Researcher: The target is bacterial ketosteroid isomerase: MSLNAESERIIRELYAAAEVQDVEKFISLFTEDGTFNDESAGKIYTGKKELGLPVEIYATAFPDMHRELYDMYVSGDVVVVELSLNGTHKGPLALPAGTIPATGNEIHAPCCDVFRIINGKVQSFNCYTAATVMLGQLGVLGNLGAAIAGAGK

The starting minibinder is: MSEEIEKLVDRLEAHPEDFTLEEIIELFTRVLRSPEVKKDPELFEELVKRVARFGVAKAFEEVLARQSS

A model of the two together, with the target as the first chain:
Amino acid sequence: MSLNAESERIIRELYAAAEVQDVEKFISLFTEDGTFNDESAGKIYTGKKELGLPVEIYATAFPDMHRELYDMYVSGDVVVVELSLNGTHKGPLALPAGTIPATGNEIHAPCCDVFRIINGKVQSFNCYTAATVMLGQLGVLGNLGAAIAGAGK
Amino acid sequence: MSEEIEKLVDRLEAHPEDFTLEEIIELFTRVLRSPEVKKDPELFEELVKRVARFGVAKAFEEVLARQSS
Repeated sequence: MSLNAESERIIRELYAAAEVQDVEKFISLFTEDGTFNDESAGKIYTGKKELGLPVEIYATAFPDMHRELYDMYVSGDVVVVELSLNGTHKGPLALPAGTIPATGNEIHAPCCDVFRIINGKVQSFNCYTAATVMLGQLGVLGNLGAAIAGAGK
Repeated sequence: MSEEIEKLVDRLEAHPEDFTLEEIIELFTRVLRSPEVKKDPELFEELVKRVARFGVAKAFEEVLARQSS
């Protein structure tokens, strides 16, 4: 199996784990010191306690979360994926700036994911989500402070 | 050519105000599909990340402009 084909297989396995919310499997696909960097939020997750949090956070907010993969670009041990994040906002969405209570709105948010693989495991995962598109679809861009404060009740 | 792409990415970082979201997306696509860039995994990763950061920022600006009418 070529390095490109192996890299693609690993990343598709990672997305399959995320799709079914198998957090333990998701974490297991990272190296011991692997990182998950949410670039739009400025938050880096590392270690067994943190690497699964993005999957759990999005699954809580969007129980029907679906990642639609559009294109995959492979260069040896680097994989870049263009995708969308899709779901219905039925639970709290815990962001670094605060928690947005369920709005009932649907999202279809563009995202680009960049992976570096070492020895068959994800060493780094940098996620570039169009967070403002998502927040606009949730209807909270113009009143984010009020939306977050409402959750503080 | 990879040199042309690298110069455009340098310009994007130096003067992001000179680029529309459409132009950033076109540059991103050129990076993703360039055989010369893709033969070098480290260069590919670097250029993708550098452009992707500005694409996210510019998309934010355009959404806000549309909503402020």

Modeller: All structures and binding effects here are computed, not measured.

Researcher: What happens when the binder takes Glu45 to Lys and Leu64 to Phe?

Modeller: Glu45 lies against target Val78 and forms a salt bridge with target Arg116, while Leu64 has no lasting contact. Predicted affinity decreases sharply, and the binder cannot be placed reliably. Lysine probably repels the arginine, though either mutation could contribute.

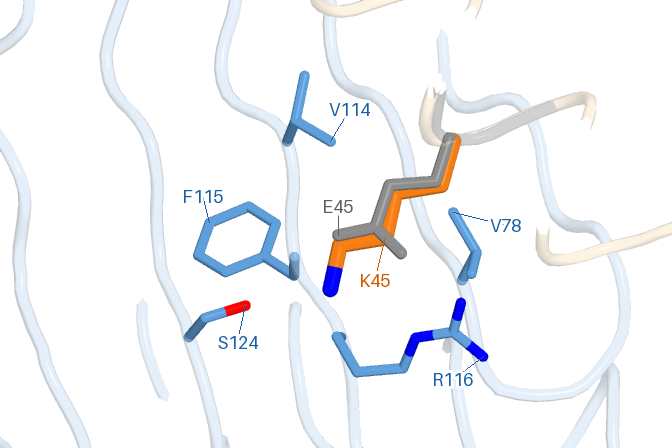
Glu45 to Lys, overlaid on the earlier pose near Val78 and Arg116, with the old side chain gray, the new one orange and target residues blue. These views use one predicted model apiece and draw its polar contacts as dashes; the text goes by what most predictions agree on, which may be fewer bonds.

Researcher: How about Glu42 to Phe with Phe44 to Leu?

Modeller: Glu42 only grazes target Arg116, while Phe44 covers target Ser75, Val78 and Val80. There is a large decrease in predicted affinity, with no dependable pose. Leucine may underfill that patch, but the effects aren't separated.

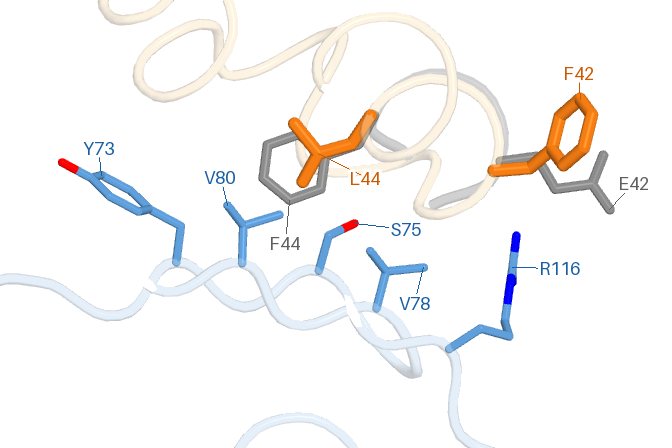
Phe44 to Leu and Glu42 to Phe, overlaid on the earlier pose near Ser75, Val78, Val80 and Arg116.

Researcher: And Phe28 to Ile with Lys49 to Leu?

Modeller: Phe28 rests on target Cys112. Lys49 runs along target Val114, Asn126 and Tyr128, hydrogen-bonding to the asparagine. Predicted affinity decreases steeply, leaving the placement uncertain. Both replacements are shorter and may fail to reach, and leucine's side chain cannot hydrogen-bond.

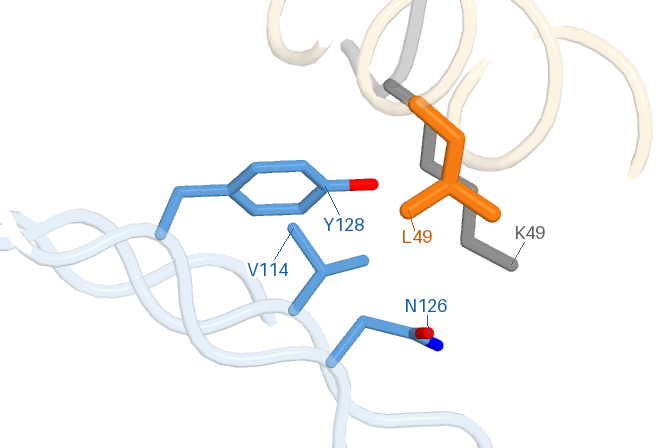
Lys49 to Leu beside Val114, Asn126 and Tyr128.

Researcher: What does Lys38 to Leu do?

Modeller: Lys38, in the binder's third helix, has a backbone hydrogen bond with target Ser75. Predicted affinity holds about steady. The bond survives, presumably because it doesn't need this side chain. The starting sequence remains the best design so far.

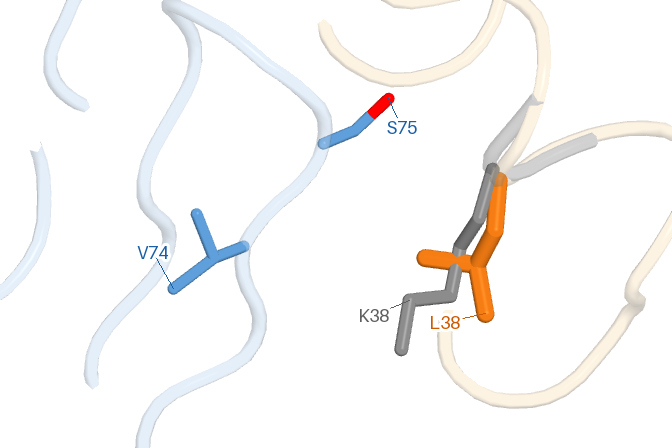
Lys38 to Leu beside Val74 and Ser75.

Researcher: What about Glu45 to Gln?

Modeller: This neutralizes the partner of target Arg116 at nearly the same size. Predicted affinity decreases greatly. Gln45 still touches target Val78 and hydrogen-bonds to Arg116. Binder Glu42 picks up a salt bridge to that arginine and binder Gln67 bonds to target Leu141's backbone, but binder Lys49 loses target Asn126. The charge at position 45 seems hard to replace.

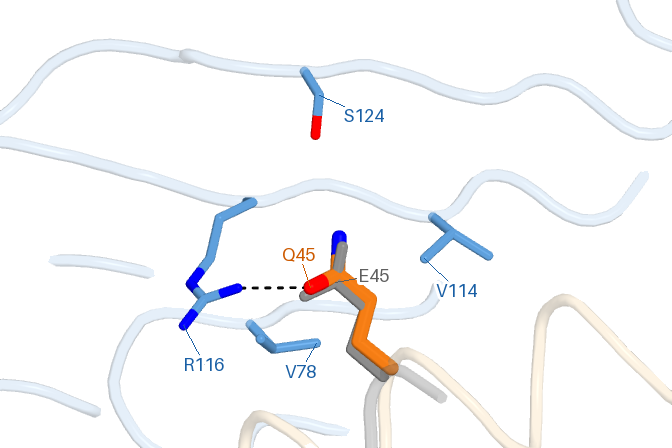
Glu45 to Gln beside Val78 and Arg116.

Researcher: Suppose we make Thr29 to Asp and Phe60 to Lys.

Modeller: Thr29 has no regular partner, and Phe60 leans on target Thr132. The mutant shows a large decrease in predicted affinity. The binder shifts, Lys60 still meets Thr132, and Asp29 sits near target Glu82. Repulsion between those acids, loss of the aromatic ring, or both could be responsible.

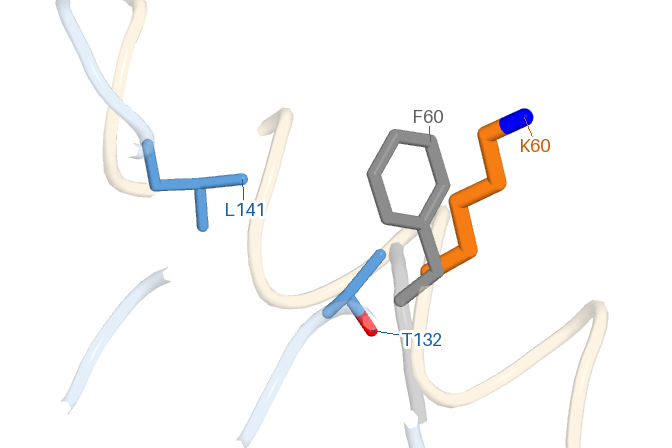
Phe60 to Lys beside Thr132 and Leu141.

Researcher: And Phe28 to Asp alone?

Modeller: That replaces the second-helix ring touching target Cys112. Predicted affinity decreases heavily, and no trustworthy pose emerges. Aspartate likely sacrifices hydrophobic contact while bringing a negative charge near target Glu82.

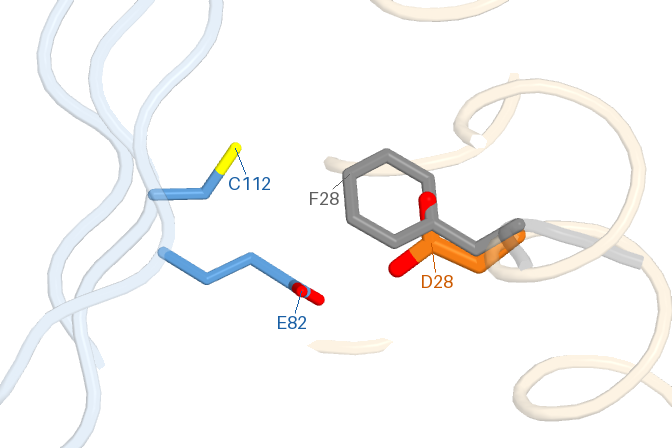
Phe28 to Asp, overlaid on the earlier pose near Glu82 and Cys112.

Researcher: How does Val63 to Ile fare?

Modeller: Val63 just brushes target Thr132 and Leu141. Predicted affinity is essentially unchanged. Isoleucine makes no persistent contact, suggesting that this position contributes little. The mutation isn't kept.

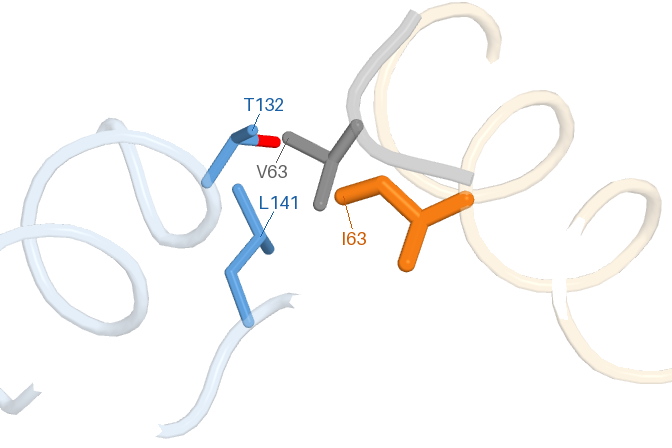
Val63 to Ile near Thr132 and Leu141, with the old binder overlaid on the new pose.

Researcher: What about Leu32 to Ile?

Modeller: Leu32, in the second helix, nestles against target Tyr73, Val80 and Glu82. The decrease in predicted affinity is large. Isoleucine retains only Tyr73, although binder Val56 gains contact with target Ser40. Branching closer to the backbone probably gives the wrong shape to span this patch.

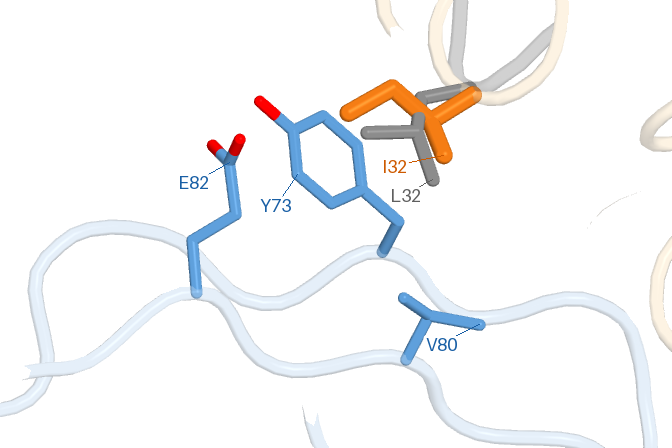
Leu32 to Ile beside Tyr73, Val80 and Glu82.

Researcher: And Lys39 to Arg with Phe44 to Asp?

Modeller: Lys39 skims target Ser75, while Phe44 covers that serine and target Val78 and Val80. Predicted affinity decreases drastically, and the binding position is unresolved. Burying an acid against valines is the likelier cause, though neither mutation is isolated.

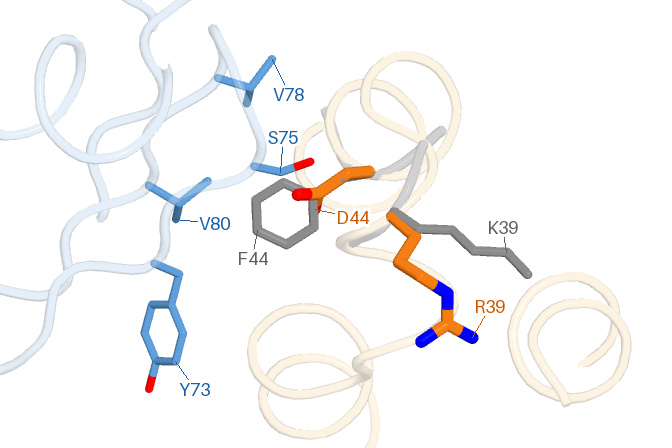
Phe44 to Asp and Lys39 to Arg, overlaid on the earlier pose near Ser75, Val78 and Val80.

Researcher: What comes of Glu46 to Thr with Val56 to Ile?

Modeller: Glu46 has no stable contact, and Val56 touches target Tyr128. Predicted affinity increases, making this the best design so far, and both mutations carry forward. Thr46 still has no partner and Ile56 still meets Tyr128, so the contacts don't explain the gain. Isoleucine may fit the ring more snugly, but either mutation could be responsible.

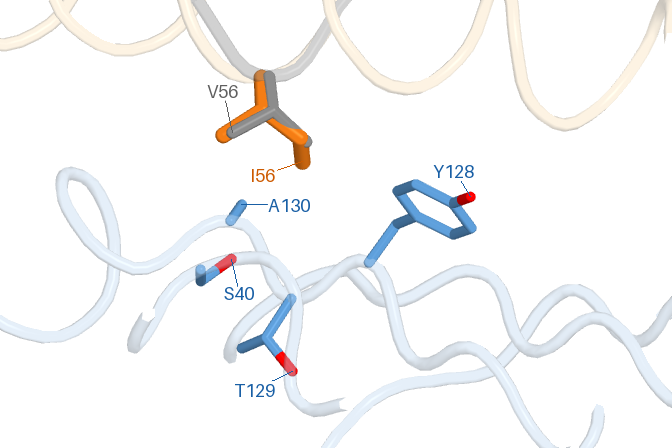
Val56 to Ile beside Ser40, Tyr128 and Ala130.

Researcher: From there, what does Ile56 to Trp do?

Modeller: It puts a much bulkier side chain where isoleucine meets target Tyr128. Predicted affinity decreases sharply. Tryptophan leaves the tyrosine and touches target Ala130 instead, probably because it is too big for the original space. Ile56 stays.

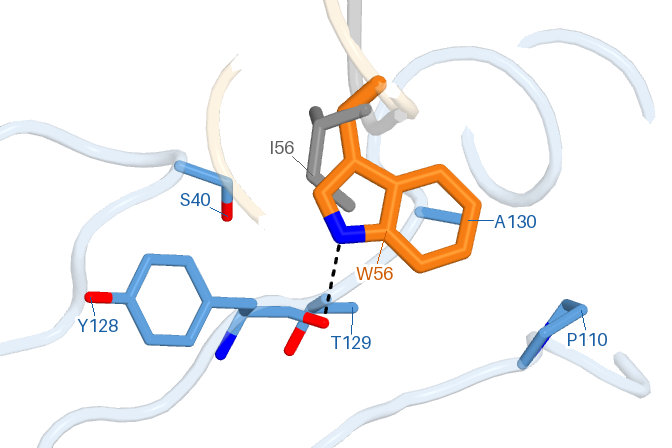
Ile56 to Trp beside Tyr128 and Ala130.

Researcher: How about Glu45 to Asp?

Modeller: This keeps the charge facing target Arg116 but shortens the side chain along target Val78. A steep decrease in predicted affinity follows, with no reliable pose. Taken with the glutamine mutant, this suggests the position needs reach as well as charge.

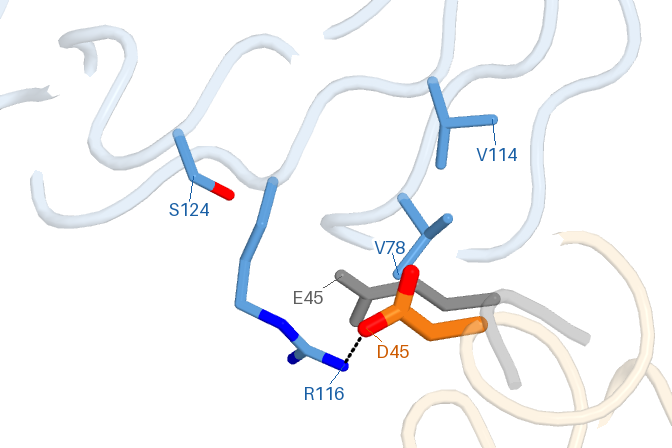
Glu45 to Asp beside Val78 and Arg116.

Researcher: And Glu45 to Lys with Ala52 to Ser?

Modeller: Glu45 pairs with target Arg116, and Ala52 sits against target Tyr128. Predicted affinity decreases greatly, and the model cannot settle on a placement. Charge reversal is again the main suspect, so this says little about serine itself.

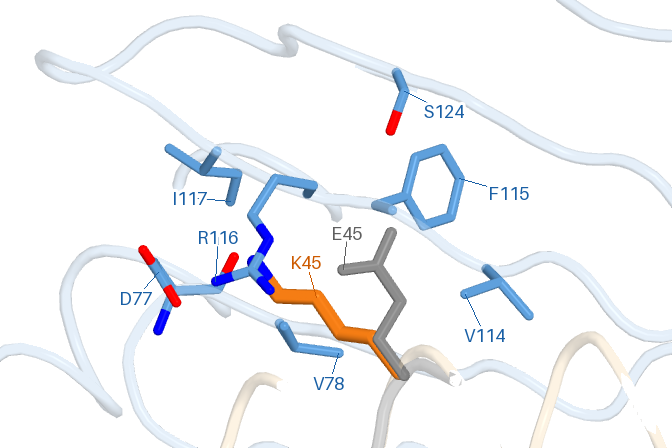
Glu45 to Lys, overlaid on the earlier pose near Val78 and Arg116.

Researcher: What happens with Phe60 to Trp?

Modeller: Phe60, toward the end of the fourth helix, contacts target Thr132. Predicted affinity increases, and this mutant becomes the best design so far. Tryptophan keeps Thr132 and also reaches target Leu135, so its broader ring probably buries more hydrophobic surface.

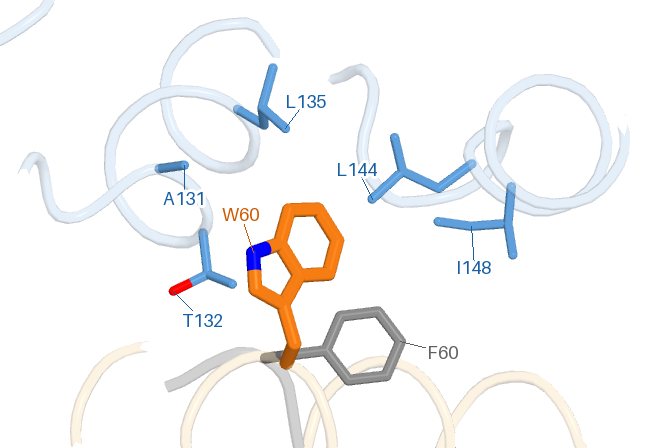
Phe60 to Trp near Thr132, Leu135 and Leu144, with the old binder overlaid on the new pose.

Researcher: What about Lys38 to Gln with Phe54 to Leu?

Modeller: Lys38 has its backbone hydrogen bond with target Ser75, and Phe54 has no consistent target contact. The pair brings an increase in predicted affinity, so both join the best design so far. Gln38 keeps the bond and Leu54 gains no partner. The contacts offer no explanation, and neither mutation can be credited alone.

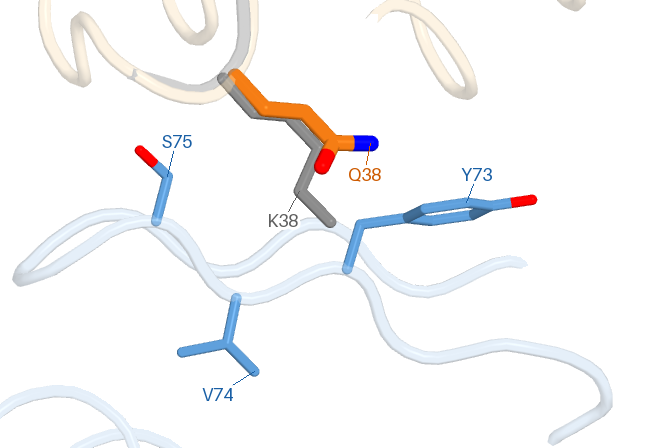
Lys38 to Gln beside Tyr73, Val74 and Ser75.

Researcher: And Glu45 to Pro with Trp60 to Met?

Modeller: Glu45 holds target Arg116, and Trp60 now lies among target Thr132, Leu135, Leu141 and Leu144. Predicted affinity decreases by a wide margin. Proline retains only target Val78, and methionine only Thr132. Binder Pro41 and Glu42 bond to Arg116 instead and binder Val48 gains target Val114, but binder Leu32, Pro41 and Phe44 each lose some packing. The lost Glu45 salt bridge and leucine contacts probably both matter, and proline may distort the helix.

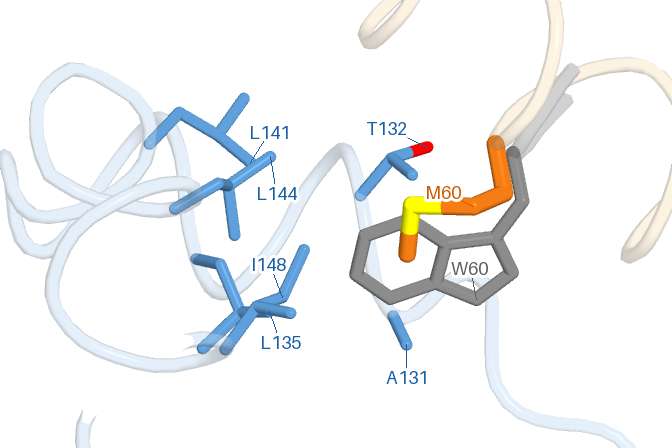
Trp60 to Met beside Thr132, Leu135, Leu141 and Leu144.

Researcher: Which design is best overall?

Modeller: The one carrying Lys38 to Gln, Glu46 to Thr, Phe54 to Leu, Val56 to Ile and Phe60 to Trp. Its predicted affinity is far above the start's, and its interface is modelled with confidence.

Its sequence is: MSEEIEKLVDRLEAHPEDFTLEEIIELFTRVLRSPEVQKDPELFETLVKRVARLGIAKAWEEVLARQSS

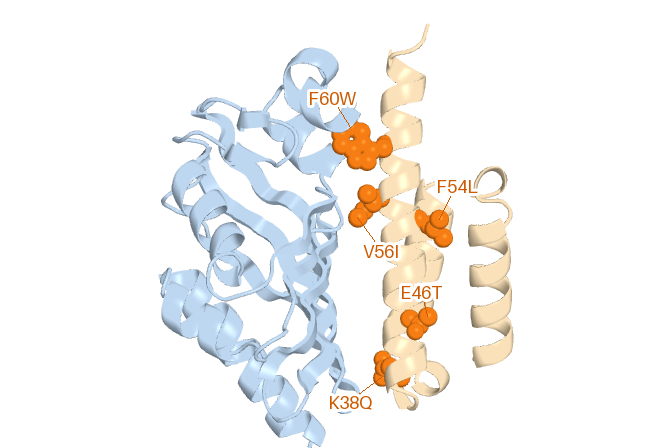
The final complex, with the target pale blue, the binder pale orange and side chains that differ from the start as orange spheres.

Researcher: What does this target want from a binder?

Modeller: The predictions favor close hydrophobic packing on the target's strands, anchored by a salt bridge. Binder position 45 needs glutamate's charge and length to meet target Arg116. Binder Phe28 suits target Cys112, while binder Leu32 and Phe44 cover the patch around target Tyr73 and Val80, supported by binder Pro41 and Val48. Binder Lys49, Ala52 and Ile56 gather around target Tyr128, with a medium aliphatic side chain preferred at 56. The evidence for Phe44, Lys49 and Ala52 is less direct, since they change only in paired mutations.

At binder position 60, the predictions favor a broad aromatic ring against target Thr132 and the nearby leucines, while positions 38 and 63 allow some variation. They argue against replacing Glu45, putting acids on hydrophobic patches or near target Glu82, using isoleucine at 32, and crowding position 56 with tryptophan.